# Reading a nanobody interface, one replacement at a time

The target is a protein-tyrosine-phosphatase from Chaetoceros debilis.

Target sequence: MSLIFSPNSSKRHGVYLGGKAEAKSRSKLEQMGITHILNVTPEKDSSIQAGVPNYFEKKKPMKLKYRRIPVFDLPTSACDLLSRAPSIVSFISNGLHHGSVLIHCQRGVSRSATALLFYLMSKQGMTLDSALSLCQEKRPSVQPIAAFMEKLREYEEQCISKELISVVNDSTEGTRVEKRKASTMKEITGPSKRKCAIGPALPPGFKLTQSVSGKSQHGGKHSDR

Starting binder, a nanobody, with both chains numbered sequentially: EVQLVESGGGVVQPGGSLRLSCVASRIPLGRLGNAWYRQTPGNQRDWLATITRNDDEVYADSVKGRFTVSRDNAKNTVYLQMNSLRPEDTALYYCRDGRRNYWGQGTLVTVSS

Backbone model:
Amino acid sequence: MSLIFSPNSSKRHGVYLGGKAEAKSRSKLEQMGITHILNVTPEKDSSIQAGVPNYFEKKKPMKLKYRRIPVFDLPTSACDLLSRAPSIVSFISNGLHHGSVLIHCQRGVSRSATALLFYLMSKQGMTLDSALSLCQEKRPSVQPIAAFMEKLREYEEQCISKELISVVNDSTEGTRVEKRKASTMKEITGPSKRKCAIGPALPPGFKLTQSVSGKSQHGGKHSDR
Amino acid sequence: EVQLVESGGGVVQPGGSLRLSCVASRIPLGRLGNAWYRQTPGNQRDWLATITRNDDEVYADSVKGRFTVSRDNAKNTVYLQMNSLRPEDTALYYCRDGRRNYWGQGTLVTVSS
Repeated sequence: MSLIFSPNSSKRHGVYLGGKAEAKSRSKLEQMGITHILNVTPEKDSSIQAGVPNYFEKKKPMKLKYRRIPVFDLPTSACDLLSRAPSIVSFISNGLHHGSVLIHCQRGVSRSATALLFYLMSKQGMTLDSALSLCQEKRPSVQPIAAFMEKLREYEEQCISKELISVVNDSTEGTRVEKRKASTMKEITGPSKRKCAIGPALPPGFKLTQSVSGKSQHGGKHSDR
Repeated sequence: EVQLVESGGGVVQPGGSLRLSCVASRIPLGRLGNAWYRQTPGNQRDWLATITRNDDEVYADSVKGRFTVSRDNAKNTVYLQMNSLRPEDTALYYCRDGRRNYWGQGTLVTVSS
């Protein structure tokens, strides 16, 4: 399993990406101090063979907390996965207060990476480009499928829009304060089936180089790993 | 207009140090993450470091332990302290704000004897 992010100079609290093999290994989970497991696979049953079990969920008194995000690594799951971003982000955030979090799917490259990217953008304020670069630096195999990348771009826009609204609300100050919870972010997410980050062409005369956005981004390729 | 302006590049010997600065105009930094990238001729931009909205620092393995990212919100500035510079650190360095897809002109760092 790959350590991707630790939210402070914390003593070993971090968020990890992994696959089925890591999720199945009690010794690895204990060695890394995992207390929370986010399983980004369908439930396994007689009609669905592709799911990964929550191997230690029923083995009390283990301190492992589980949450399942039951999606396939297919374009048809992309909207569902995006719709679950608030649940994903809250679970990761809460888990990091208690210990370390493993996010896994089958191979730890697409679904689990997508879930982590929601957290890095929403809670840590990273751009998609920098968050993906971080993930690929620490785990070179990370490559969300194209449909998930599209939803990640949509989510990035939602996070930016939420920040703009938050600035306005802070400026109007003094408001009755129920600080909106993560669920407030859902109101911004509205039905946003828009053309993904492909807005109009660059403004006439704007000289952002062709390599500024995305094409030059492939984090980790520079690395020792 | 909103701009990010990198500065602090120059020529330095191997083992030397430089501090890069990135100043934003008309937008406050710190509401989202801020990141540093570099690009060599003929290659893609490589991510180096991010300081998150929560002041957590993350680094590419190639620069971890040698480079430090920091932010001074009062000066609306993000810094990259680069120590133990190597010839392979020669590149054009860029900063980025997470609120928008802004790139500056970059600042050139040359490490040679």

Every structure here, and every verdict on binding, comes from computation and not from a measurement.

## The tip of CDR2

Trial 1. What happens if P28R, N54L and D56N go in together? On the binder, Pro28 in CDR1 has no steady contact. In CDR2, Asn54 hydrogen-bonds to the target's Lys123 backbone and to Gln124, while Asp56 packs against Phe5, Pro7 and Asn8 and bonds to the Asn8 backbone.

Prediction: the modelled interaction gets stronger, so all three replacements are kept, and this design becomes the parent for the next trial. Leu54 now packs on Lys123. Asn56 keeps its bond to the Asn8 backbone and adds one to Gln124, while Arg28 still touches nothing steadily. A neutral side chain that can still hydrogen-bond probably suits position 56, but the three changes cannot be separated.

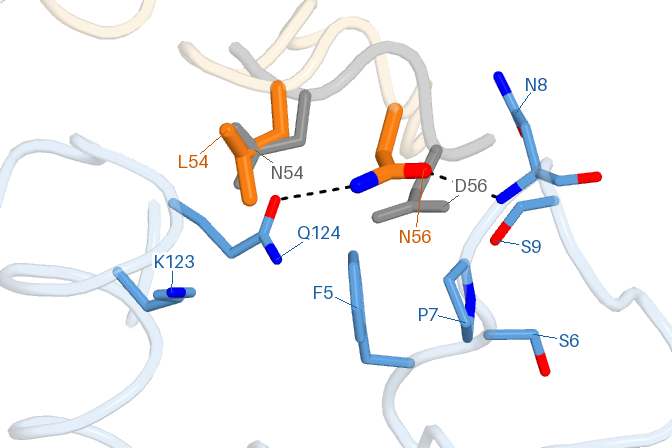
Close-up of D56N and N54L, with the old side chains in gray, the new ones in orange and target residues including Phe5, Pro7, Lys123 and Gln124 in blue. Only one of the repeated predictions is pictured each time, with dashes for its possible hydrogen bonds; a bond that most other predictions lack is treated as absent in the text.

Trial 2. Can the neighbors at the tip both change, as R53L and L54Y? The parent's Arg53 reaches the backbones of target residues Ser122 and Lys123 with its side chain, pairs backbone to backbone with Gln124 and packs on Gly125. Leu54 lies on Lys123.

Prediction: much weaker modelled interaction; the parent stays. Neither new residue settles into a reliable position, so there are no contacts to interpret. Leucine cannot replace arginine's hydrogen bonds, which may be part of the trouble.

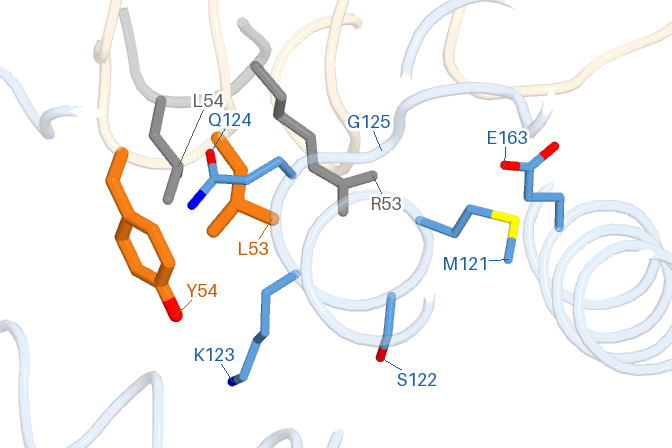
Close-up of R53L and L54Y, with target residues including Ser122, Lys123, Gln124 and Gly125.

Trial 3. How much does the side chain at position 56 matter by itself? The replacement is N56G. The parent's Asn56 packs on the target's Phe5 and Pro7, and bonds to the Asn8 backbone and to Gln124.

Prediction: without that side chain, the modelled interaction gets much weaker, and the parent is unchanged. Gly56 has no steady contact and the binder shifts. Backbone pairings from Gly33 to Gly125 and from Arg53 to Gln124 disappear, and Thr52 now bonds to Gln124's backbone instead of its side chain. Glycine has no side chain to bond with, which likely explains much of the loss.

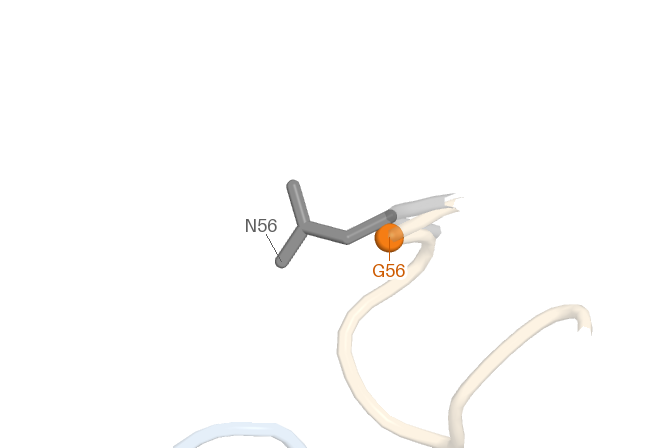
Close-up of N56G, the old binder laid onto the new pose, with no target residue close enough to be drawn.

Trial 4. Would a larger residue at 56 do better, with the positive charge at 53 preserved? The replacements are R53K and N56Y. Arg53 and Asn56 start with the contacts already described for the parent.

Prediction: the modelled interaction again gets much weaker, and neither replacement is kept. The model is unsure where Lys53 and Tyr56 sit. Tyrosine is far bulkier than asparagine and may not fit, though R53K could be contributing too.

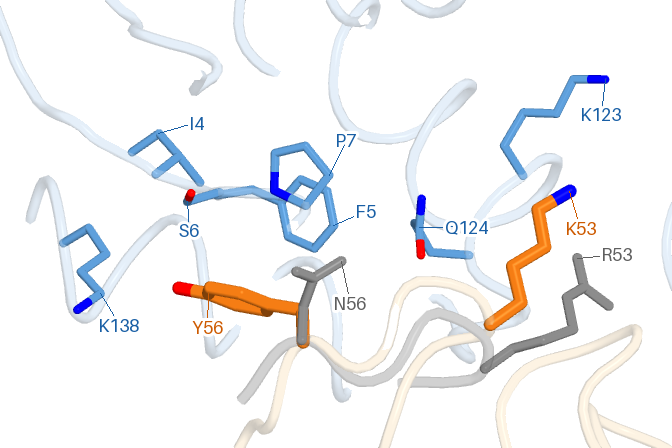
Close-up of N56Y and R53K, with target residues including Phe5, Pro7, Lys123 and Gln124.

## Where CDR1 meets CDR2

Trial 5. What if a charged contact in CDR1 becomes aromatic while position 56 also changes? The replacements are R31Y and N56H. The parent's Arg31 packs on the target's Glu163 and forms a salt bridge with it; Asn56 touches Phe5, Pro7, Asn8 and Gln124.

Prediction: a much weaker modelled interaction, and the parent holds. The binder takes up a different pose, with Tyr31 against Val167 and His56 keeping only Gln124. Tyrosine carries no positive charge to offer Glu163, a plausible cost, but the two changes are entangled.

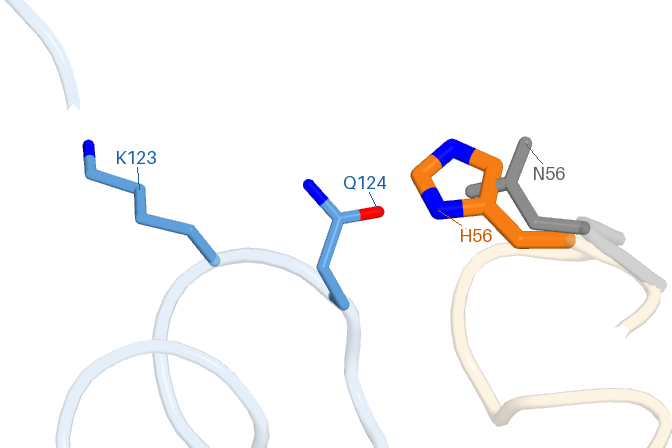
Close-up of N56H, the old binder laid onto the new pose, with target residues Lys123 and Gln124.

Trial 6. Could extra contacts from position 33 make up for a change at 31? Here R31Y comes with G33Q. Arg31 has its salt bridge to the target's Glu163, and Gly33 pairs backbone to backbone with Gly125.

Prediction: they do not, as the modelled interaction gets much weaker and the parent remains. Yet Gln33 gains plenty: it keeps the Gly125 pairing, packs on Gly125, Met126 and Thr127, and bonds to Thr127 and Ser130. Tyr31 packs on Val167 and bonds to Asp170. The lost salt bridge may outweigh these gains, a reminder that more contacts need not mean a better design.

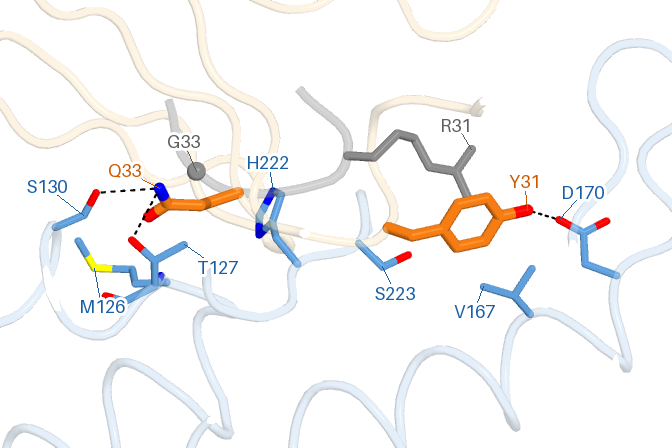
Close-up of G33Q and R31Y, with target residues including Met126, Thr127, Ser130 and Asp170.

Trial 7. Does a residue at the edge of the interface matter? The replacement is E57A. The parent's Glu57 only grazes the target's Asn8.

Prediction: even so, the modelled interaction gets much weaker, and Glu57 stays. Ala57 makes no steady contact, the pose shifts, and losses appear elsewhere: Tyr37 to Asp129, Thr52 to Gln124 and Leu54 to Lys123. Glu57's own slight contact does not explain so large an effect.

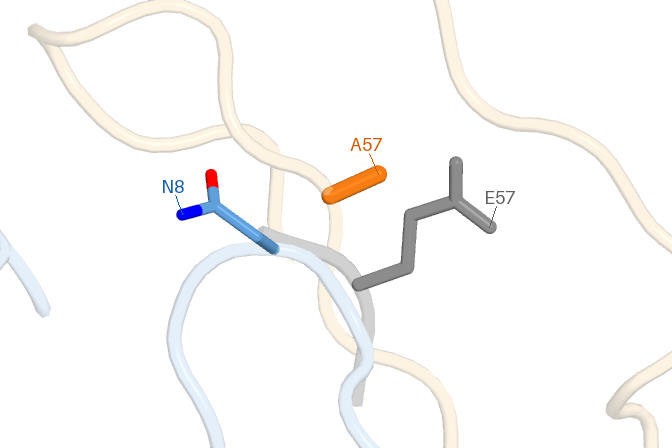
Close-up of E57A, with target residue Asn8.

Trial 8. Is a polar but uncharged residue enough at position 31? The replacements are R31Q and N56H. Once more, Arg31 holds the target's Glu163, and Asn56 sits by Phe5, Pro7, Asn8 and Gln124.

Prediction: the modelled interaction becomes much weaker, leaving the parent in place. Neither new side chain can be placed with confidence. Glutamine lacks the charge for a salt bridge, which fits the result, although N56H may share the blame.

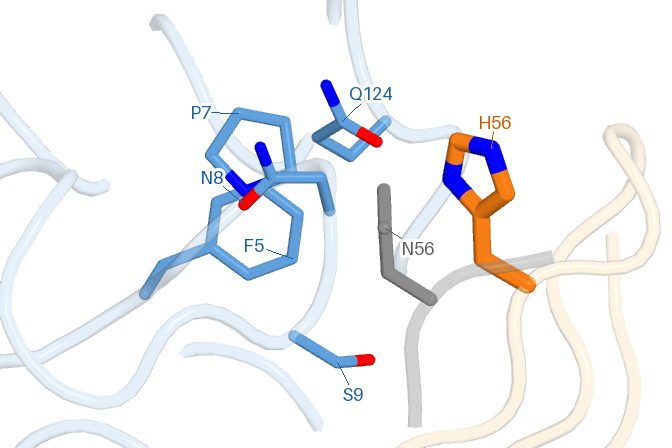
Close-up of N56H, with target residues including Phe5, Pro7, Asn8 and Gln124.

Trial 9. Can a bigger aromatic nearby rescue an empty position 56? N56G is paired with Y59W. Asn56 has its usual contacts in the parent, and Tyr59 just brushes the target's Lys138.

Prediction: no rescue; the modelled interaction gets much weaker and the parent stands. The pose is different, and neither Gly56 nor Trp59 finds a steady partner. The missing side chain at 56 is a likely cause, since N56G alone has a similar effect.

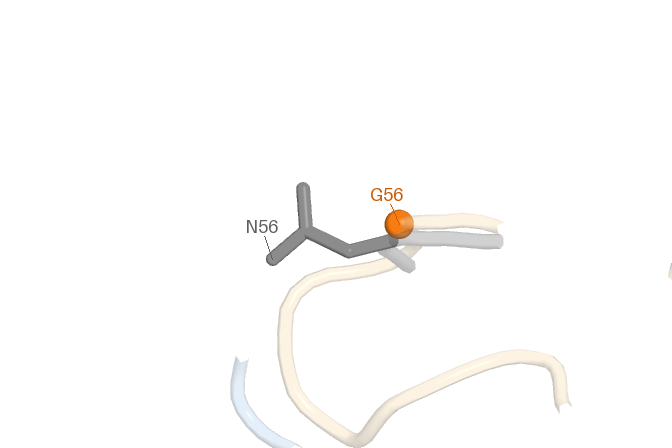
Close-up of N56G, the old binder laid onto the new pose, with no target residue close enough to be drawn.

## The CDR2 strand and the face of CDR1

Trial 10. Is there room for one more carbon at position 58? The replacement is V58I. The parent's Val58 packs on the target's Phe5, Met126 and Leu134.

Prediction: a much weaker modelled interaction, so valine stays. Ile58 touches the same three residues, but the pose shifts. Leu32 gains Ile160, while Gly33 loses Gly125, Tyr37 loses Asp129 and Thr52 loses its bond to Gln124. The added bulk may push the binder out of place.

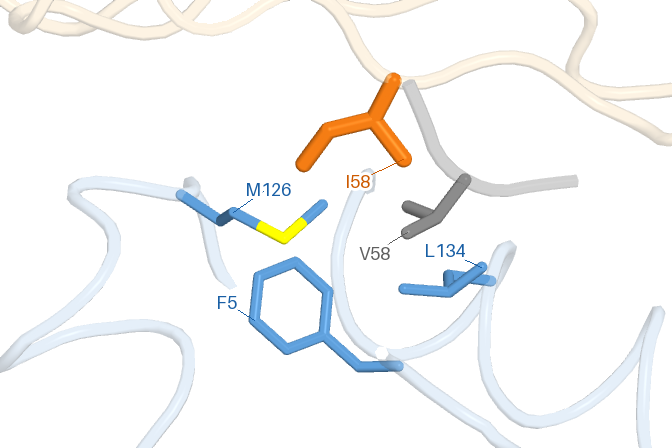
Close-up of V58I, with target residues Phe5, Met126 and Leu134.

Trial 11. What does a larger hydrophobic residue do in CDR1? The replacement is L32F. The parent's Leu32 packs on the target's Glu163.

Prediction: the modelled interaction gets stronger, and L32F joins the parent. Phe32 packs on Ile160 as well as Glu163, with a shift in pose. The wider aromatic ring probably covers more of the greasy surface at Ile160.

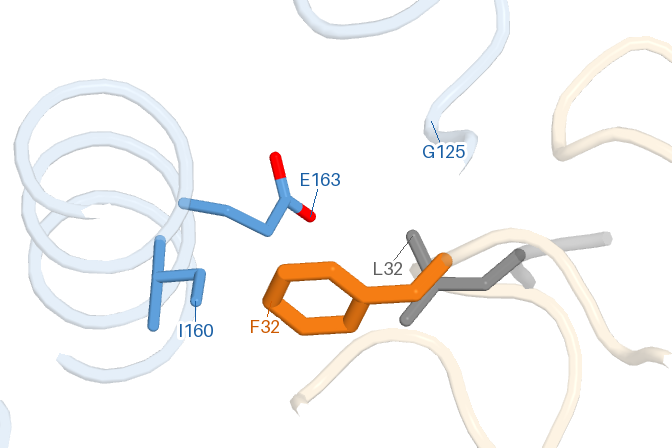
Close-up of L32F, with target residues Gly125, Ile160 and Glu163.

Trial 12. Can CDR1 and CDR3 change at once, with G33N and R96Y? The parent's Gly33 pairs with the target's Gly125 through its backbone. Arg96 packs on and bonds to Thr127, and forms a salt bridge with Asp129.

Prediction: this makes the modelled interaction much weaker, and the parent is retained. The positions of Asn33 and Tyr96 are both uncertain. Tyrosine cannot supply the positive charge that faced Asp129, one possible reason, but G33N is not ruled out.

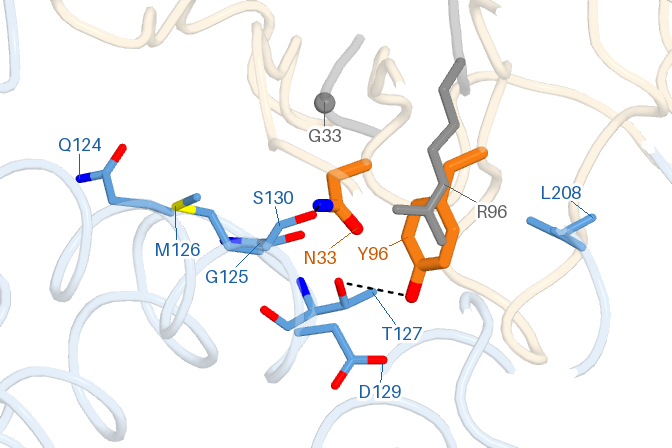
Close-up of G33N and R96Y, with target residues including Gly125, Met126, Thr127 and Asp129.

Trial 13. Does charge matter at a position that touches nothing? The replacement is R28D. The parent's Arg28 has no steady target contact.

Prediction: it seems to, because the modelled interaction gets much weaker and Arg28 is kept. Asp28 has no contact either, but the pose shifts, Asp61 now packs on Glu137, and Arg96 no longer packs on Thr127. Contacts at 28 explain nothing; a negative charge facing a target surface with several acids may be unfavorable at a distance.

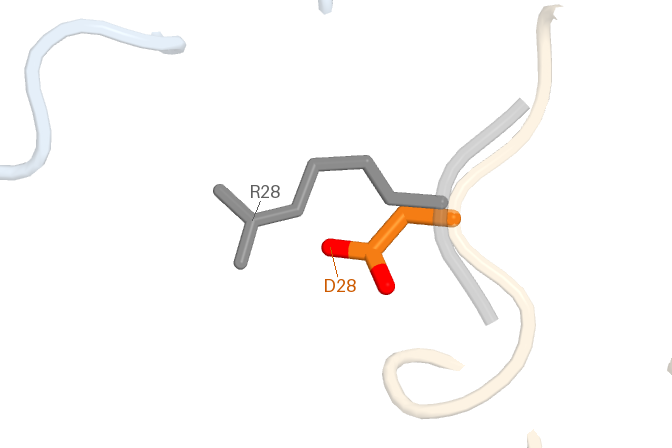
Close-up of R28D, the old binder laid onto the new pose, with no target residue close enough to be drawn.

## Back to CDR2, with CDR3

Trial 14. What is Arg53 worth when it changes alone, by R53I? In the current parent it bonds to the target's Ser122 backbone, pairs with Gln124 through its own backbone, packs on Gly125 and forms a salt bridge with Glu163.

Prediction: the modelled interaction gets weaker, though the drop is smaller than in most of the earlier setbacks. The parent stays. Ile53 packs on Lys123, Gln124 and Gly125 and keeps the backbone pairing, but Leu54 leaves Lys123 and Arg96 loses Asp129. Isoleucine cannot replace the lost charge, a likely part of the cost.

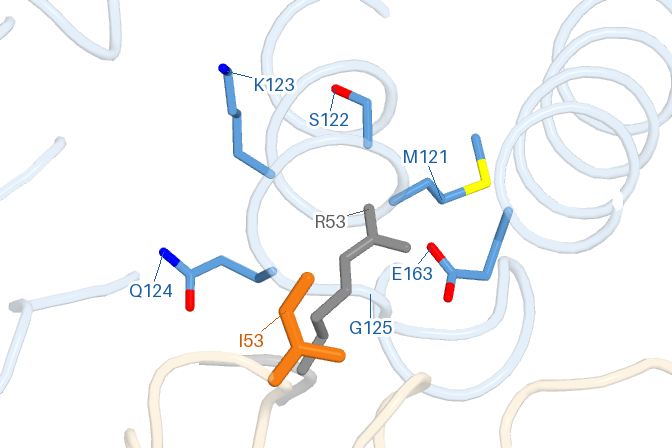
Close-up of R53I, with target residues including Ser122, Lys123, Gln124 and Glu163.

Trial 15. Would a long, charged residue work at position 52? T52R comes with Y102W in CDR3. The parent's Thr52 bonds to the target's Gln124 and packs on Gln124 and Met126; Tyr102 has no steady contact.

Prediction: a much weaker modelled interaction, with both replacements dropped. Neither new residue has a dependable position. Arginine is much larger than threonine and may not fit there, but Y102W is a second suspect.

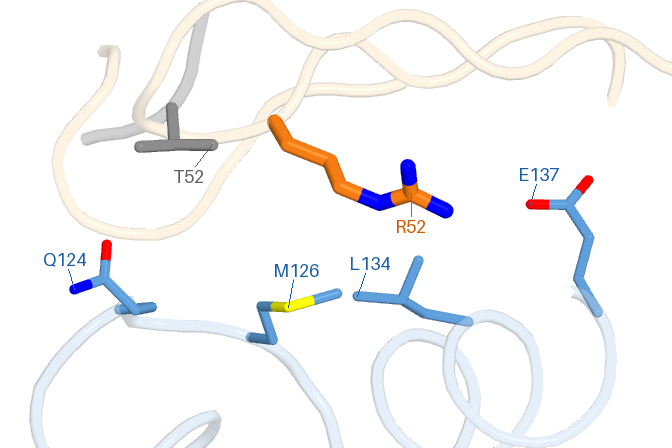
Close-up of T52R, with target residues Gln124, Met126, Leu134 and Glu137.

Trial 16. Is a hydrogen bond at 54 better than a hydrophobic contact? The replacements are R28I and L54N. The parent's Leu54 packs on the target's Lys123, and Arg28 touches nothing steadily.

Prediction: the modelled interaction gets much weaker, and the parent is untouched. Asn54 does bond to the Lys123 backbone, and Ile28 only grazes Glu178. Losing the positive charge at 28 may hurt, as R28D suggests, but L54N cannot be excluded.

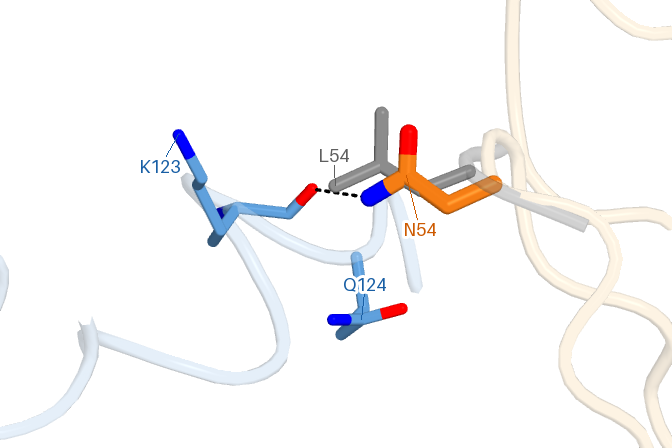
Close-up of L54N, with target residues Lys123 and Gln124.

Trial 17. What if one change gives up a contact and another trims a residue that has none? The replacements are D55N and Y102A. The parent's Asp55 bonds to the target's Asn8 through its backbone; Tyr102 is without steady contact.

Prediction: the modelled interaction gets stronger, and both replacements are carried forward. Neither Asn55 nor Ala102 touches the target steadily. In CDR3, Arg100 now packs on Thr127, while Arg96 gives up Thr127 and Asp129. The smaller Ala102 may let the loop rearrange, but the contacts do not settle the cause.

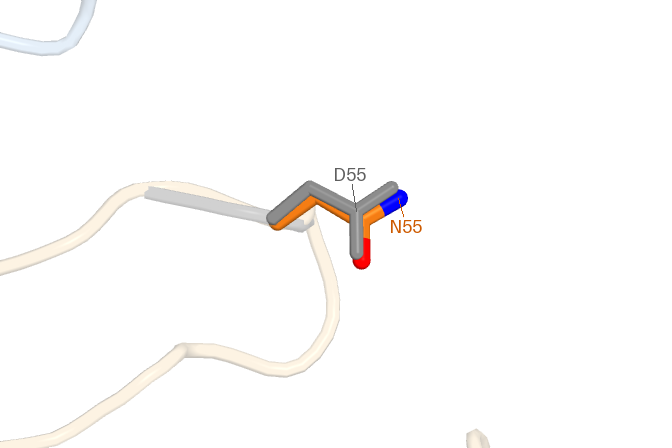
Close-up of D55N, with no target residue close enough to be drawn.

## The complete interface

The best design overall is the one left by trial 17. It carries P28R, L32F, N54L, D55N, D56N and Y102A, and its modelled interaction is much stronger than the starting binder's.

Best design: EVQLVESGGGVVQPGGSLRLSCVASRIRLGRFGNAWYRQTPGNQRDWLATITRLNNEVYADSVKGRFTVSRDNAKNTVYLQMNSLRPEDTALYYCRDGRRNAWGQGTLVTVSS

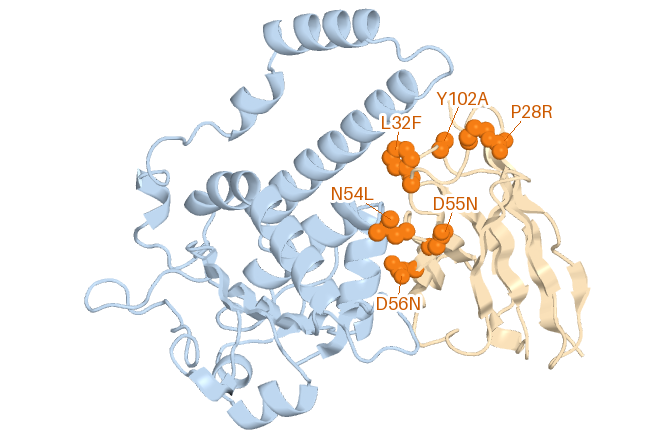
The whole final complex, target in pale blue and binder in pale orange, with the side chains that differ from the start as orange spheres.

## What this target wants from a binder

The predictions favor positive charge facing the target's acids. Arg31 meets Glu163 and Asp170, and Arg100 meets Glu156 and Glu157. Every loss of Arg31 came with a second change, so its worth is likely but not isolated. Arg53 is better supported, since R53I alone weakens the modelled interaction.

At position 32, a large aromatic is favored, against Ile160, Glu163 and Leu164. Position 56 wants a modest, neutral, hydrogen-bonding side chain near Phe5, Pro7 and Gln124: glycine alone is predicted to be costly, and histidine and tyrosine fared badly in combinations. Position 58 favors valine over isoleucine. Thr52, beside Gln124 and Met126, and Gly33, pairing with Gly125, look best left alone, though their replacements were never tried singly. Leu54 on Lys123 is a reasonable choice with the same doubt.

What to avoid, on these predictions, is negative charge at 28, loss of Glu57, and added bulk where the fit is close. Contacts alone are a poor guide: some designs gained them and still came out weaker.